Student: What is the target, and where does the binder sit?

Tutor: It is a zinc finger CGNR domain-containing protein from Paenibacillus, possibly just one domain of it. The site combines helices, strands and loops near the start of its chain with a stretch near the far end.

Student: Here is the target sequence: MDTLWTDFINSDWHDFRESGKHEDRLVLSSWQKQFLHDWQLKSSVPATNIELKALQTLRKLLHNYTLAIVKESSADLIDWNELNRIMAQSPVIRQWNKDDQENRHVTYIPLVQDWNSVMAEVVSDFVHTVLDQDIQRIRICDNPDCRWVFYDDTRSRTKRYCEDKTCGNLMKVRRFRAKKGSSRSQ

And the starting design, a 67-residue minibinder: MAASYDAEFYADFSPEERRHVIRYLEEKLGRAIRQYRKLGGNDPELQRFIDRLRQQIAALEALFRRQ

Computed backbone of the complex, before any changes:
Amino acid sequence: MDTLWTDFINSDWHDFRESGKHEDRLVLSSWQKQFLHDWQLKSSVPATNIELKALQTLRKLLHNYTLAIVKESSADLIDWNELNRIMAQSPVIRQWNKDDQENRHVTYIPLVQDWNSVMAEVVSDFVHTVLDQDIQRIRICDNPDCRWVFYDDTRSRTKRYCEDKTCGNLMKVRRFRAKKGSSRSQ
Amino acid sequence: MAASYDAEFYADFSPEERRHVIRYLEEKLGRAIRQYRKLGGNDPELQRFIDRLRQQIAALEALFRRQ
Repeated sequence: MDTLWTDFINSDWHDFRESGKHEDRLVLSSWQKQFLHDWQLKSSVPATNIELKALQTLRKLLHNYTLAIVKESSADLIDWNELNRIMAQSPVIRQWNKDDQENRHVTYIPLVQDWNSVMAEVVSDFVHTVLDQDIQRIRICDNPDCRWVFYDDTRSRTKRYCEDKTCGNLMKVRRFRAKKGSSRSQ
Repeated sequence: MAASYDAEFYADFSPEERRHVIRYLEEKLGRAIRQYRKLGGNDPELQRFIDRLRQQIAALEALFRRQ
């Protein structure tokens, strides 16, 4: 299941086949509108060139941290001061609110609803996953052409591929072909 | 169909934008359905997510049929 930060990172889409096809969906106004809607976030669309560069920089930063987490099984390479600086660009206030189901609660409302507030929410969600959830469930699809980032919510924590029917089956075929080519006849 | 909020939201998308979003939502839906089945079909949060994606796709498809 998608989380805010994994959905954000996966805007850098790659075809799971060896086609070399890829799409940076982050730059598409359609994706921006849908993403903001899905996560109940607000900002101007389309993002400006300056805002897009900041968003792409954050996406790369979080992807690099995710690579390190997956390889090292630890958060030791995260620069927490950098994440704090990003979140600090969007100060929040406490506010009483009533949601559509009339539940009353206190929320944290960004002082300015812009792409800085979106990035702060993405970073906050990433930090929550790393600190408050199971860091070992953060995965990158083992298909190198796919690169999909997901949170493995299976009980065994052994999910290697974003999907068994696509990347799982493809990689099973690739390993079979490689095994036949370099079989035990060595 | 009854999801007037979805129809209003997507009404301002261009036909190209609607096409891109349908493909994007269909990818999400496919993943969610397969995950739901692997978890044994008893995850209410994931079921609600699947239902929401279906409603969004239906709203988009209805807009194309009007054109």

Tutor: Every structure and outcome we discuss is a computed prediction, unchecked by experiment.

Student: Are Q35L and E45D together tolerated without loss of predicted affinity?

Tutor: No, predicted affinity is lost. Binder Gln35, in helix 2, hydrogen-bonds to target Asp153 and the backbone of target Met1. Leucine's side chain can make neither bond and only grazes them. In binder helix 3, Glu45 rests against that methionine, which the shorter aspartate hardly reaches. Either edit could be responsible, and the starting design remains the incumbent.

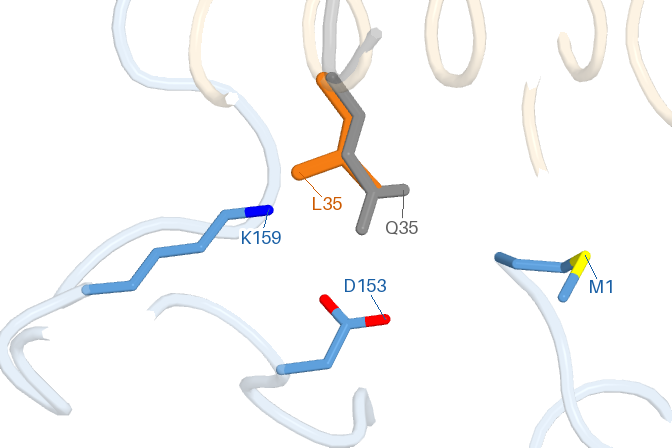
Q35L near target Met1, Asp153 and Lys159, with the old side chain gray, the new one orange and target residues blue. Dashes in these pictures mark polar contacts in a single prediction; the text counts only contacts that most of the models share.

Student: Assume Y5Q and F13Q are introduced. Is binding predicted to drop?

Tutor: Yes, it is. Binder Tyr5, in helix 1, lies against target His37, and binder Phe13, in a loop, covers target Ser30 and Lys33. The first glutamine finds no lasting contact and the second only brushes the surface. Losing aromatic packing may be the cost, though the two edits can't be separated. Neither is kept.

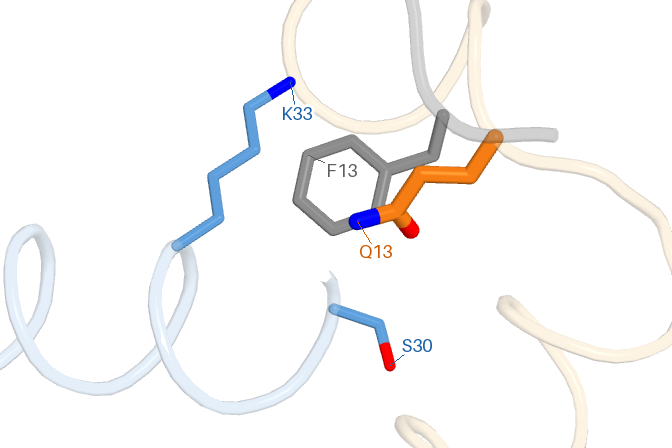
F13Q beside target Ser30 and Lys33.

Student: True or false: the E17P variant would outperform the incumbent.

Tutor: False, it is predicted to underperform badly. Binder Glu17, in helix 2, hydrogen-bonds to target Ser29, packs against Ser30 and forms a salt bridge with Lys33. Proline retains just a faint touch on that Ser30. It lacks both the charge and a backbone NH, so it may also disturb the helix.

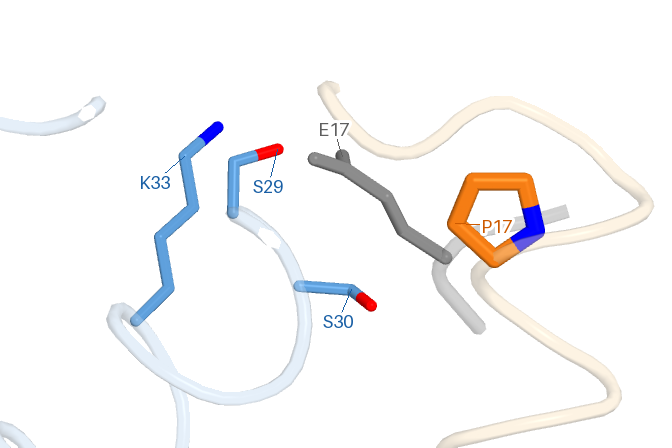
E17P with target Ser29, Ser30 and Lys33.

Student: Evaluate V21T with K28V: better binder, worse binder, or equivalent?

Tutor: A much worse binder, by prediction. In helix 2, binder Val21 nestles against target Ser30 and Gln34, while binder Lys28 forms salt bridges with target Asp7 and Asp38. The variant has no reliable placement, so new contacts can't be described. Threonine makes a packing position polar and valine removes a well-paired charge; either might do the damage.

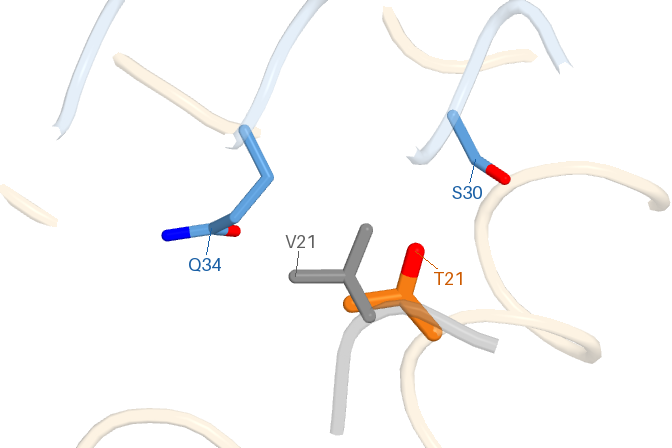
V21T with target Ser30 and Gln34.

Student: State how R34D alters the modelled interaction.

Tutor: The modelled interaction is enhanced. Binder Arg34, in helix 2, has a salt bridge with target Glu163. Aspartate instead packs against target Glu163 and Asp164 and hydrogen-bonds to the latter's backbone, despite the like charges. Elsewhere, binder His20 gains contacts with target Glu23 and Arg25, and binder Arg31 with target Cys162, while binder Glu17 and Gln35 each lose a hydrogen bond. Perhaps the short side chain allows a closer fit that outweighs the repulsion. This design becomes the incumbent.

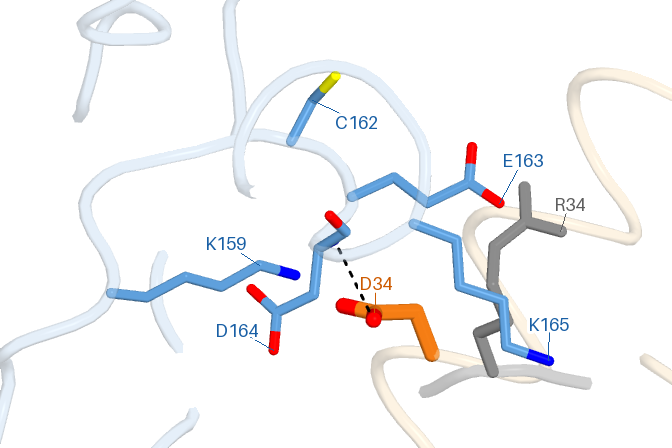
R34D among target Lys159, Cys162, Glu163, Asp164 and Lys165.

Student: What happens to affinity when E17D is introduced?

Tutor: Predicted affinity holds about steady. The shorter aspartate still packs against target Ser30 but loses the salt bridge to Lys33, while binder Arg23 gains one with target Glu23. So the original bridge looks dispensable, and proline's penalty probably involved more than its loss. The incumbent keeps Glu17.

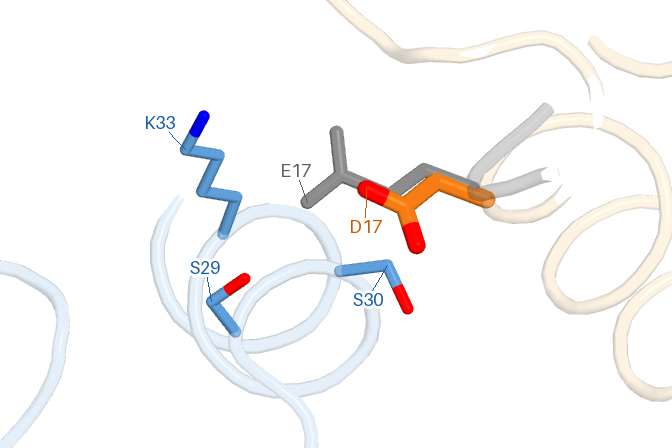
E17D with target Ser29, Ser30 and Lys33.

Student: Is L39A tolerated without loss of affinity?

Tutor: Yes, with predicted affinity essentially unchanged. Binder Leu39, in helix 2, only skims target Asp153 and Thr154, so alanine, which makes no lasting contact, presumably gives up little. The incumbent stands.

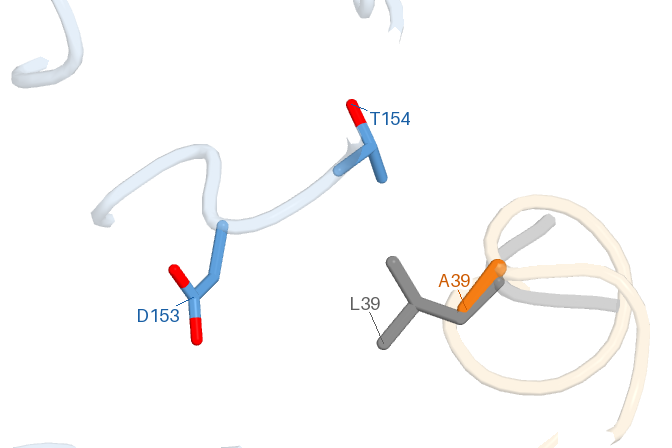
L39A near target Asp153 and Thr154.

Student: Assume V21Y is introduced. Is binding predicted to drop?

Tutor: Yes, sharply, and the binder has no trustworthy pose. Binder Val21 fits against target Ser30 and Gln34, where a tyrosine ring is probably too bulky. This edit comes alone, so it shows that the position itself is sensitive. Valine stays.

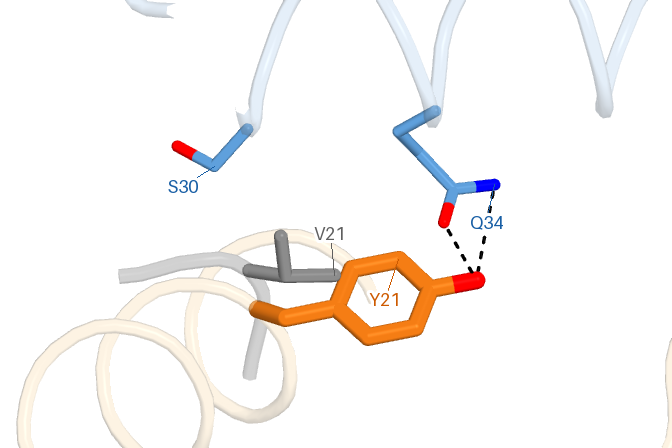
V21Y with target Ser30 and Gln34.

Student: True or false: the R23Y variant would outperform the incumbent.

Tutor: False, the two are predicted to roughly tie. Binder Arg23, in helix 2, has no consistent partner in the incumbent, and tyrosine merely grazes target Trp13 and Arg25. Such glancing contact seems to add little, and the edit is left behind.

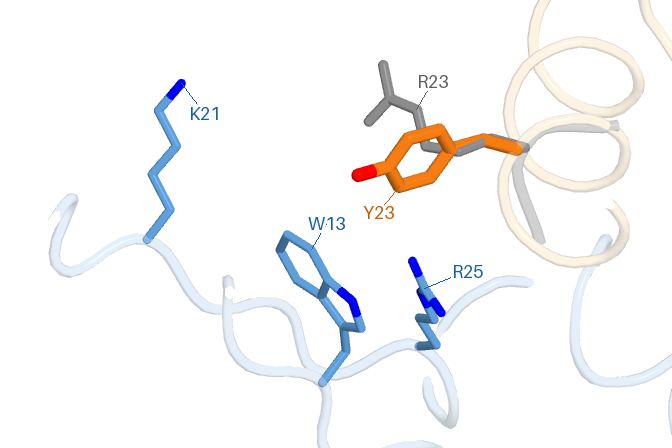
R23Y near target Trp13, Lys21 and Arg25.

Student: Evaluate Y5E with Y24F: better, worse, or equivalent?

Tutor: A better binder, as modelled. Binder Glu5 gives up tyrosine's contact with target His37. In helix 2, binder Tyr24 hydrogen-bonds to target Asp7 and packs against Trp31 and Gln34; phenylalanine, lacking the hydroxyl, settles against target Arg25 and Trp31. Binder Glu17 also regains its bond to target Ser29. The ring may sit better without its polar tether, but neither edit can take sole credit. Both enter the new incumbent.

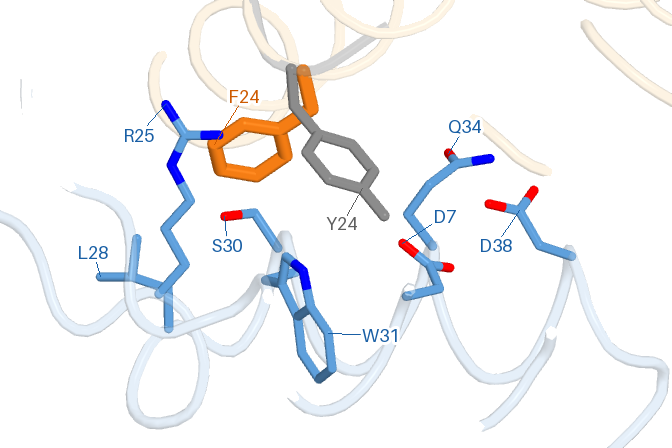
Y24F among target Asp7, Arg25, Leu28, Ser30, Trp31, Gln34 and Asp38.

Student: State how Q35E alters the interaction.

Tutor: The predicted interaction is practically unaltered. Binder Gln35 now hydrogen-bonds to target Lys159. Glutamate bonds to the backbone of target Met1 instead, with its charge close to the similarly negative Asp153 of the target. Trading one polar contact for another seems to gain nothing, and glutamine stays.

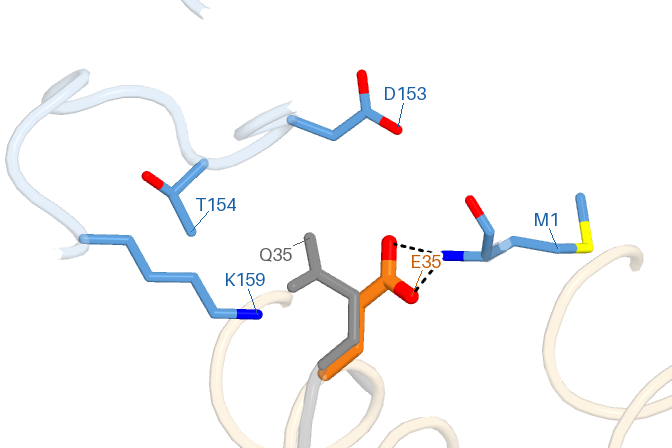
Q35E with target Met1, Asp153, Thr154 and Lys159.

Student: What happens to affinity with K38F?

Tutor: It is expected to stay about level. Binder Lys38, in helix 2, packs against target Thr154 and Lys159 and forms a salt bridge with Asp164. Phenylalanine preserves the packing without the bridge, while binder Asp34 pairs with target Lys159, which may compensate. The incumbent is unchanged.

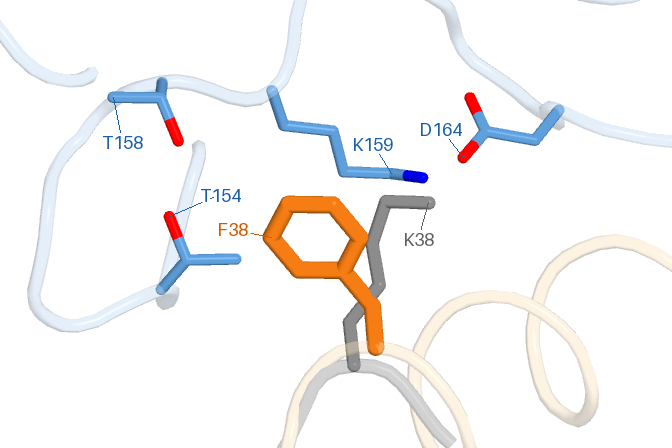
K38F with target Thr154, Thr158, Lys159 and Asp164.

Student: Are R31Y and K38E together tolerated without loss of affinity?

Tutor: No, much of the predicted affinity is lost, and the binder shifts position. Binder Arg31, in helix 2, lies against target Trp148, Cys162 and Glu163; tyrosine ends up hydrogen-bonding to target Asp15 and touching Phe16 and Arg17. Binder Glu38 leaves lysine's partners for target Lys165, and binder Val21 loses its packing. Losing arginine's fit, or bringing another acid toward target Asp164, could explain the move. Neither edit is carried forward.

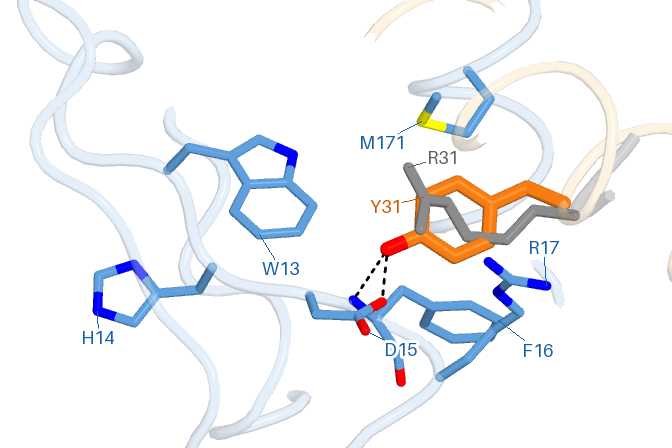
R31Y, with the old binder laid onto the new pose, near target Trp13, His14, Asp15, Phe16, Arg17 and Met171.

Student: Assume E27M and F49L are introduced. Is binding predicted to drop?

Tutor: Yes, a drop is predicted. Binder Glu27, in helix 2, forms a salt bridge with target Arg25, which methionine exchanges for packing against target Trp13 and Trp148. Binder Phe49, in helix 3, touches target Met1, and leucine loses that contact. The new packing apparently fails to repay the losses, though which edit matters more is unclear. The incumbent holds.

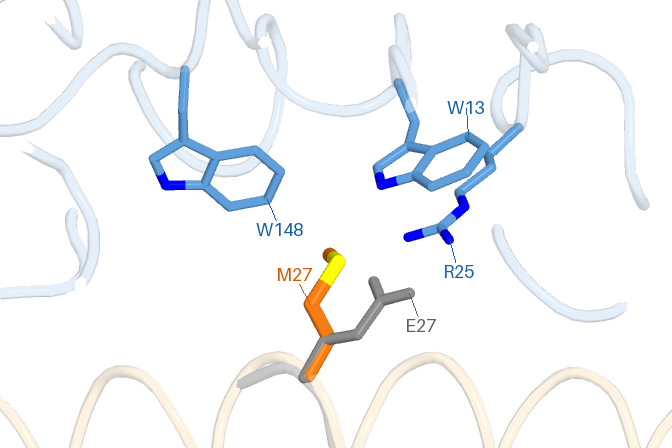
E27M with target Trp13, Arg25 and Trp148.

Student: True or false: the R37K variant would outperform the incumbent.

Tutor: False, they are predicted to be about even. Binder Arg37, in helix 2, has no regular target contact. Lysine brings its positive charge near target Lys165, with little apparent cost, and is not adopted.

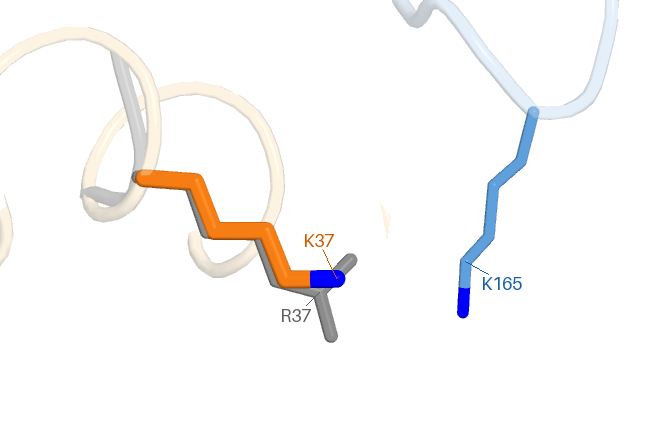
R37K near target Lys165.

Student: Which design is best overall?

Tutor: The one carrying R34D, Y5E and Y24F. It is predicted to bind far better than the start, with a confidently modelled interface.

Its sequence is: MAASEDAEFYADFSPEERRHVIRFLEEKLGRAIDQYRKLGGNDPELQRFIDRLRQQIAALEALFRRQ

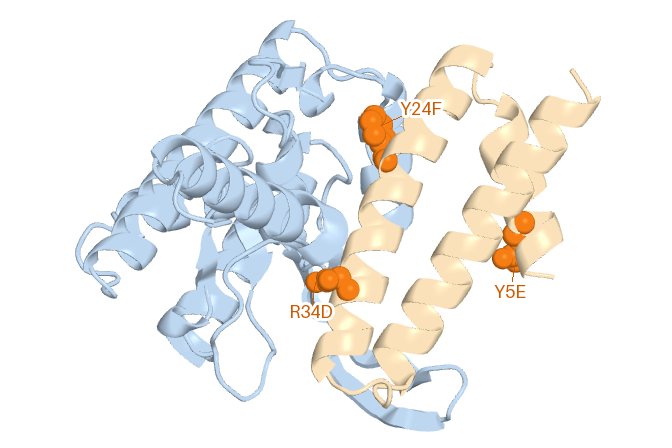
The final complex, with the target pale blue, the binder pale orange and side chains that differ from the start as orange spheres.

Student: What does this target want from a binder?

Tutor: The predictions favor an interface carried mainly by binder helix 2. They favor compact, nonpolar Val21 against target Ser30 and Gln34, and short Asp34 at the backbone of target Asp164. Binder Phe24 against target Arg25 and Trp31 belongs to the best design, though it appears only together with Glu5.

Binder Glu27 pairs with target Arg25, binder Lys28 with target Asp2, Asp7 and Asp38, and binder Arg31 packs at target Trp148, Cys162 and Glu163. These look worth keeping, on the evidence of paired edits only. Binder Phe9, Tyr10 and Phe13 add aromatic packing along target Lys33, Gln34 and His37, and binder helix 3 covers target Met1.

Binder positions 23, 37 and 39 appear more forgiving, while 17 and 35 accept either acid or amide partners of similar shape, aspartate and glutamate respectively, and 38 accepts phenylalanine. The predictions argue against proline at 17, a bulky ring at 21, and tyrosine at 31 combined with glutamate at 38.